The target was methylated-DNA--protein-cysteine methyltransferase.

Target sequence: MTNFSKKVLELTKQIPKGKITTYRQLAAAAGNPKACRAVGGTLNKNKHPIVIPCHRVIKSTGEVGGYSGGTVKKVALLKKEGIPIKNSKIVNLKHYLHEFKC

Starting minibinder: SINPADVMAYLADEMNKRGISVEKYERAMVALLENAETEEDMVRILSASPTAREFLRIAVPILRQSPKMQEAARVFERVARRVGVNQ

This is the structural model for those sequences.
Amino acid sequence: MTNFSKKVLELTKQIPKGKITTYRQLAAAAGNPKACRAVGGTLNKNKHPIVIPCHRVIKSTGEVGGYSGGTVKKVALLKKEGIPIKNSKIVNLKHYLHEFKC
Amino acid sequence: SINPADVMAYLADEMNKRGISVEKYERAMVALLENAETEEDMVRILSASPTAREFLRIAVPILRQSPKMQEAARVFERVARRVGVNQ
């Protein structure tokens, strides 16, 4: 596993219940702001379920996006965590963003 | 009572196990998660398209077979009657 992939997983573990990040923001925080697809690949290949909240990573457009457990489960998990979703987009995205810096 | 999010997650898992495409019914299932607060909301959402009505026909027997989903099964059965499915 690459240093980038390890960083992606570690940062994803930091995202608390009720907060989210974007693939773009996570890629930037992991040291390669252009590697959004690599972030998605890392999260999809991660076989350590339960402890890594991949469902909290969404598109920068606010669209919920894909999830290894399917879109319905991703929306269900986010709604249960108090994240408002309308038309498959996070309502008021910036309010729910987790900040990685410092 | 059982959380609607838990009901939808259960249905998605059971559909996958049975080889039923969750993606095909995704719009109906997400609409329920986003917009259904009452049985009237469910009737409105699930009567809106042939695909939503088909999802309802799939969901009722799945829920009925689970001991812990009996309350949800009763709700979905009432909605199915009102929408005009499972005749």

Every structure and every change in binding reported here was predicted by computation, and none was measured.

## Mutant 1: E34W

The starting design served as the first reference. Its E34, in helix 2, lay against target I85 and K86 and hydrogen-bonded to the backbone of N87 and S88. Replacement with tryptophan was predicted to weaken binding greatly. No reliable pose emerged, probably because the bulky indole could not accept hydrogen bonds as a carboxylate does.

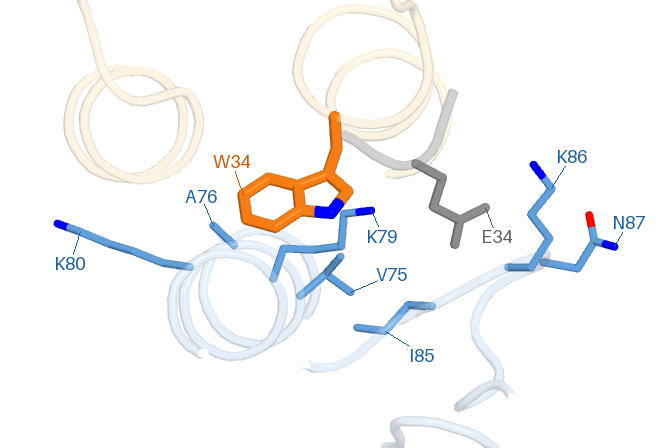
E34W overlaid on the reference pose, with the old side chain gray, the new one orange, and target V75, A76, K79, K80, I85, K86 and N87 blue. The close-ups each come from a single predicted structure, whose polar contacts are dashed; some don't hold up in repeat predictions, and the text doesn't count them.

## Mutant 2: A9N, E26Y

Binder A9, in helix 1, only grazed target K73, while E26, in helix 2, hydrogen-bonded to target T71 and rested against T71 and V72. With both replaced, the modelled interaction got much weaker. The binder could not be placed reliably, and neither replacement could be blamed alone.

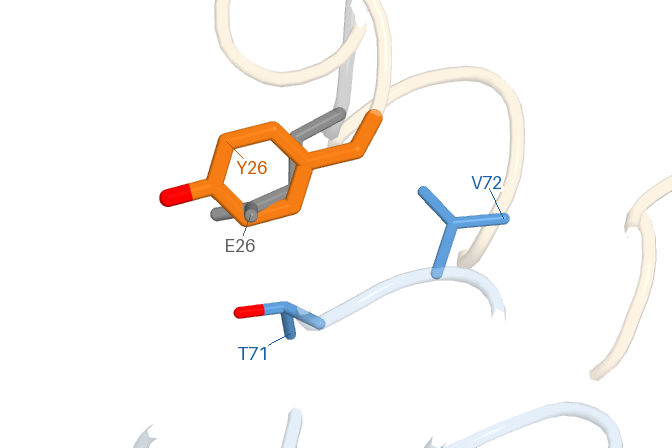
E26Y overlaid on the reference pose, beside target T71 and V72.

## Mutant 3: A5W, D13W

Tryptophans replaced two helix 1 residues: A5, which touched target A76, and D13, which leaned on target K73 and formed a salt bridge with it. The predicted effect was strongly negative. The pose was uncertain, but crowding or the lost charge pair may have contributed.

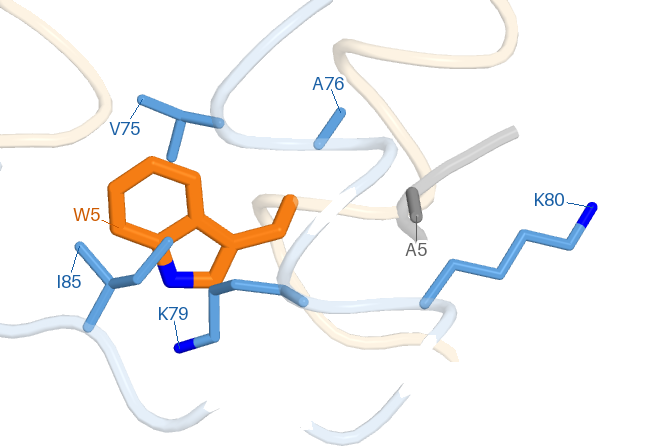
A5W near target V75, A76, K79, K80 and I85.

## Mutant 4: E39D, P61K

Neither E39, in binder helix 3, nor P61, in helix 4, made lasting contact with the target. The mutant underperformed in silico and gave no dependable pose. The contacts did not explain this loss.

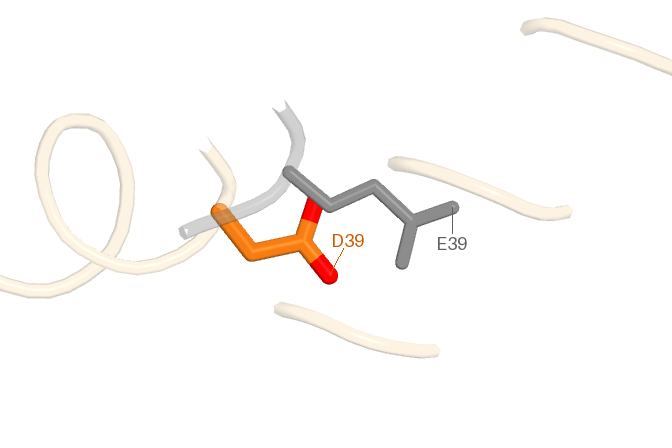
E39D, with no target residue close enough to draw.

## Mutant 5: N3M

N3, in a binder loop, only brushed target K80. Methionine there left predicted binding about the same, and the reference was kept. M3 found no stable partner, suggesting that this position contributed little.

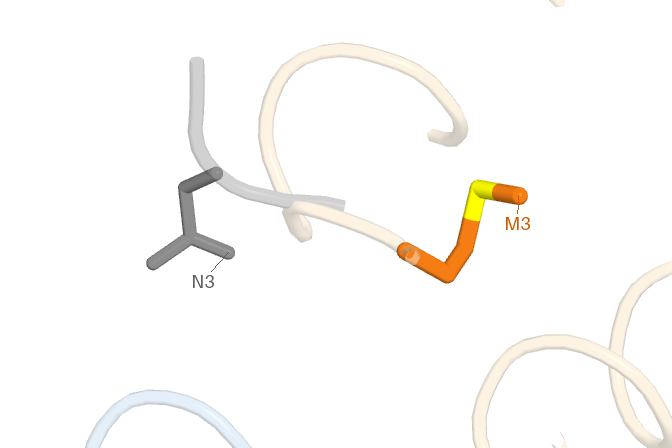
N3M, with the old binder overlaid on the new pose and no target residue near enough to show.

## Mutant 6: N3E, D6E

Glutamates replaced binder N3, at the fringe of target K80, and helix 1 residue D6, which formed a salt bridge with that lysine. The pair was predicted to diminish binding, and the pose was unresolved. D6E preserved the charge, so its extra length may have mattered, although N3E could also have been responsible.

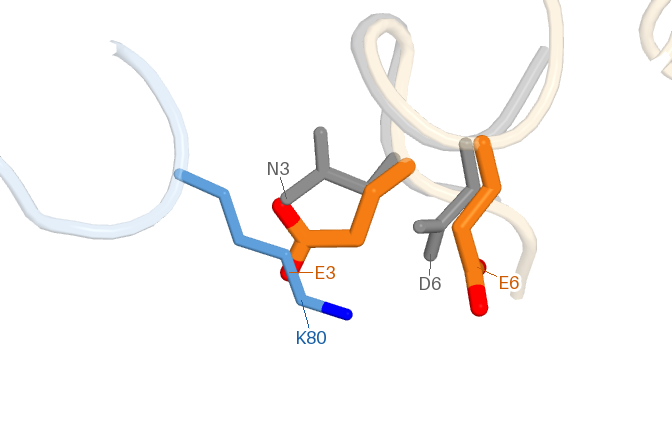
D6E and N3E beside target K80.

## Mutant 7: A9W, D13K

Both binder positions faced target K73, A9 through a glancing contact and D13 through packing and a salt bridge. The modelled interaction got weaker, with no trustworthy pose. Lysine facing lysine may have been repulsive, but the effect of the tryptophan could not be separated out.

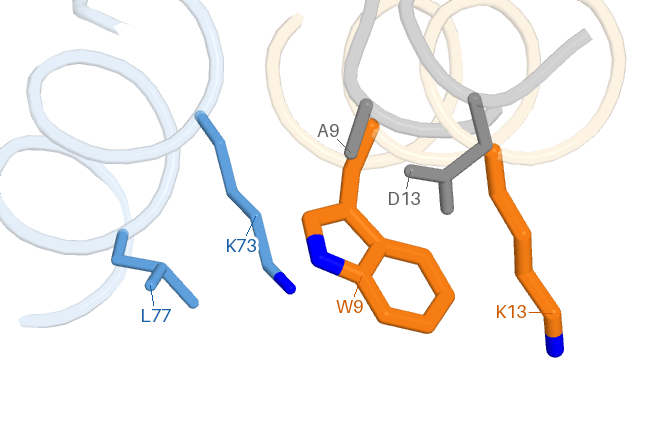
A9W and D13K near target K73 and L77.

## Mutant 8: A9S, E26Q

Serine replaced binder A9, which skimmed target K73, and glutamine replaced E26, the hydrogen-bond partner of target T71. The predicted effect was roughly neutral, and neither was kept. S9 lightly touched target K73 and A76, while Q26 stayed against T71 and V72 without the hydrogen bond. Binder A5 and D6 gained packing with target K80, so the bond was perhaps dispensable or its loss offset.

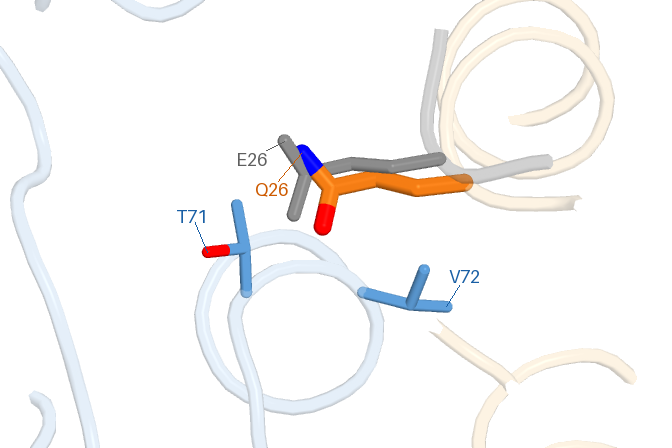
E26Q beside target T71 and V72.

## Mutant 9: M29L

M29, in binder helix 2, rested on target V72. Leucine in its place was predicted to weaken binding, and no clear pose resulted. Both residues are hydrophobic, so methionine's reach and flexibility probably mattered.

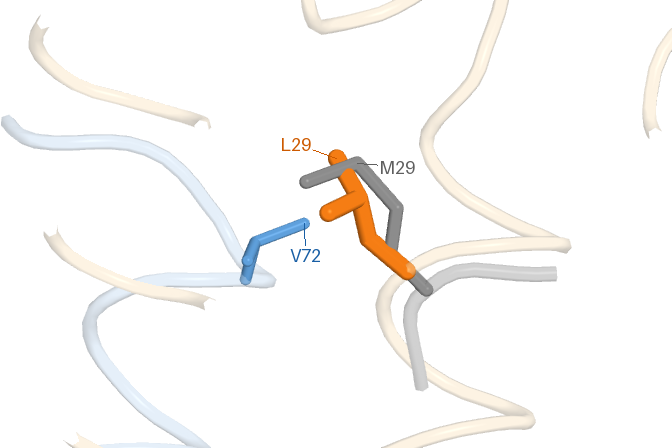
M29L next to target V72.

## Mutant 10: A12W, D13Y

In binder helix 1, A12 scarcely reached target V72 and K73, while D13 paired with the charge of K73. With aromatic rings at both positions, the mutant badly underperformed in silico. Its placement was uncertain, and the rings may have been too bulky together.

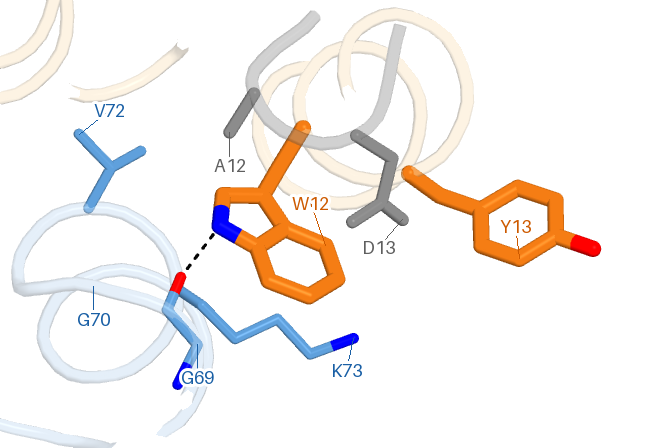
A12W and D13Y near target G69, G70, V72 and K73.

## Mutant 11: E26T, V30L

Binder E26 and V30, both in helix 2, touched target V72, and E26 also lay against and hydrogen-bonded to T71. The two replacements were predicted to strengthen binding, and this mutant became the reference.

T26 retained only the V72 contact, while L30 reached both V72 and V75 of the target. Binder loop residue V22 lost its contact with V72. Wider hydrophobic coverage by leucine plausibly outweighed these losses, though neither replacement was tested alone.

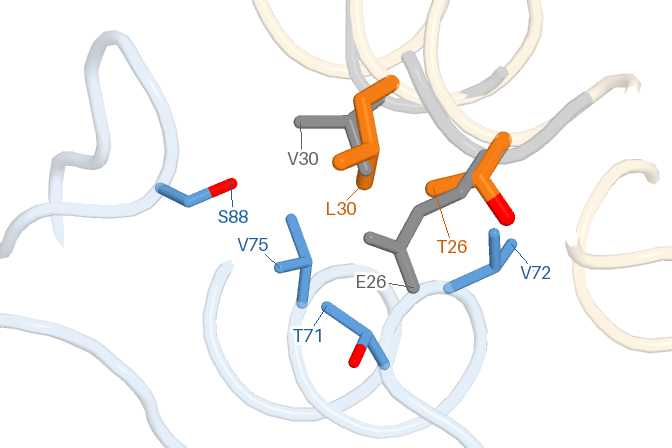
V30L and E26T with target T71, V72, V75 and S88.

## Mutant 12: M29I

In the new reference, isoleucine replaced binder M29, which still sat against target V72. The predicted effect was negative, with no reliable pose. As with leucine, a branched side chain seemed a poor substitute for the longer, unbranched methionine.

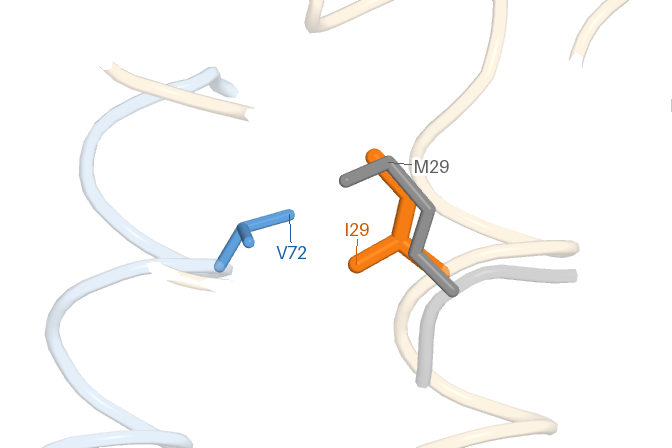
M29I next to target V72.

## Mutant 13: A9L

Binder A9, still in marginal contact with target K73, was replaced by leucine. The modelled interaction got much stronger, and A9L joined E26T and V30L in the reference.

L9 nestled against target K73, A76 and L77, apparently filling a nonpolar patch that alanine and serine were too short to cover. Binder A5, V22 and L30 gained contacts with target K80, V72 and T71, respectively. Binder D13 lost its packing against K73 but kept the salt bridge.

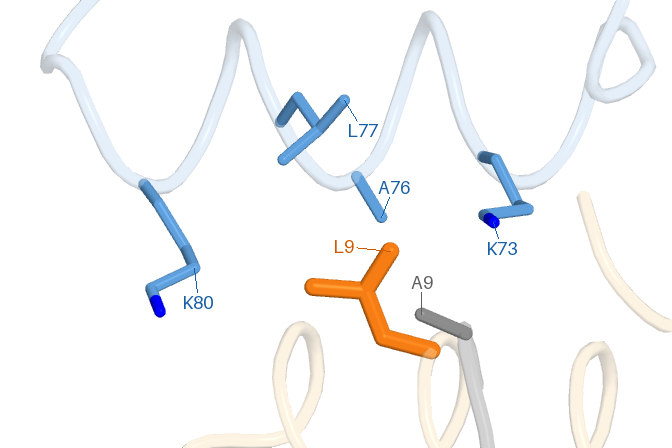
A9L among target K73, A76, L77 and K80.

## Mutant 14: E34W

In this reference, binder E34 lay against target K86 and N87 and hydrogen-bonded to the backbone of N87 and S88. Tryptophan was predicted to diminish binding sharply. W34 touched only S88 and made none of those bonds, although binder L33 gained a backbone hydrogen bond to target K79. The carboxylate's hold on this target loop seemed hard to replace.

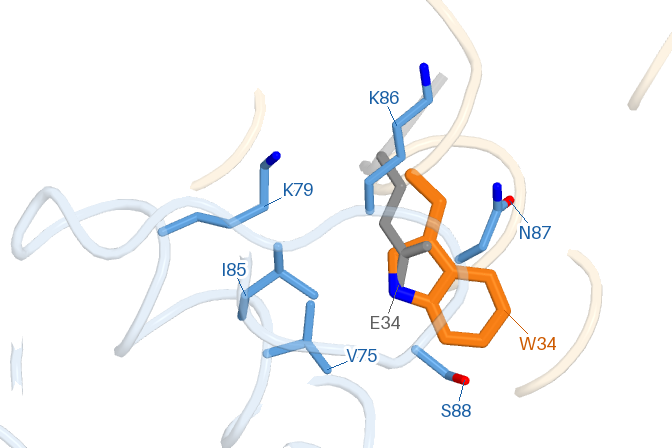
E34W with target V75, K79, I85, K86, N87 and S88.

## Mutant 15: A12V, T26E

Valine replaced binder A12, by now resting on target K73, and glutamate returned in place of T26, which touched target V72. The mutant outperformed the reference in silico and took its place.

V12 settled against target V72, and E26 regained the hydrogen bond to T71. Binder E34 picked up target I85, while D13 lost its salt bridge to target K73. The added nonpolar bulk, the restored bond or both could have explained the gain.

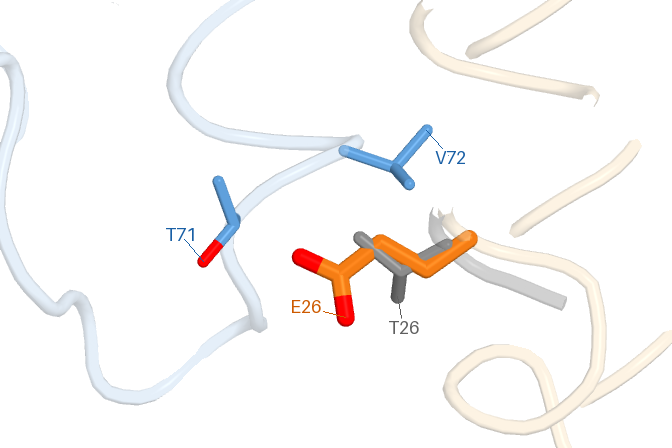
T26E beside target T71 and V72.

## Mutant 16: V12W, E26F

Binder V12 and E26 both contacted target V72, with E26 also hydrogen-bonded to T71. Aromatic replacements at both were predicted to weaken binding, so the reference stood.

W12 lay against target V72 and K73 and hydrogen-bonded to the G69 backbone, while F26 moved to target Y67 and S68. Binder V22 traded V72 for G69, binder E23 engaged S68 and G69, and binder E34 lost I85. The new contacts apparently did not repay those given up.

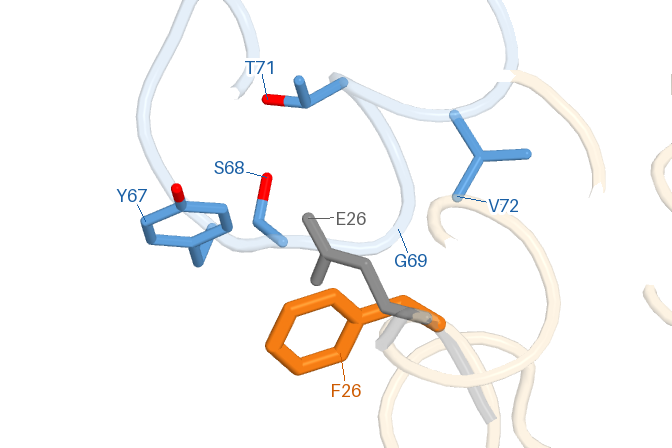
E26F near target Y67, S68, G69, T71 and V72.

## Final design

Mutant 15 was the best overall, with far stronger predicted binding than the start. It carried A9L, A12V and V30L, with position 26 back at glutamate, and its interface was modelled with confidence.

Final sequence: SINPADVMLYLVDEMNKRGISVEKYERAMLALLENAETEEDMVRILSASPTAREFLRIAVPILRQSPKMQEAARVFERVARRVGVNQ

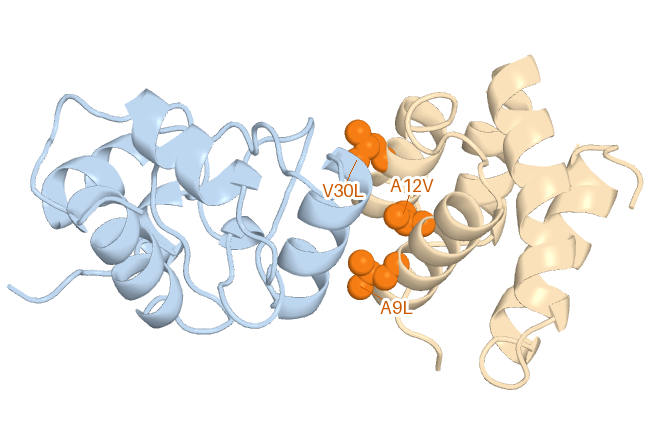
The final complex, with the target pale blue, the binder pale orange and side chains that differ from the start as orange spheres.

## What the predictions favored

The predictions favored aliphatic binder side chains against the target helix spanning T71 to K80. Leucine at position 9, covering target K73, A76 and L77, gave the only gain traced to a single replacement. Methionine at 29 suited target V72 better than leucine or isoleucine. Binder V12 and L30 each arrived in a successful pair, and A5, V22 and L33 completed the nonpolar face.

Among the binder's polar residues, E34 had the clearest support, hydrogen-bonding to the target backbone at N87 and S88, although only tryptophan was tried in its place. The best design also paired D6 with target K80, N35 with target K86 and E26 with target T71. Position 26 tolerated glutamine or threonine in double mutants, and the salt bridge from binder D13 appeared dispensable.

The main thing to avoid was aromatic bulk: every mutant with a new ring at binder position 5, 9, 12, 13, 26 or 34 had weaker predicted binding, though only E34W was tested alone. The models favored modest hydrophobic growth toward the target helix, with M29 and the acidic side chains at 6 and 34 left in place.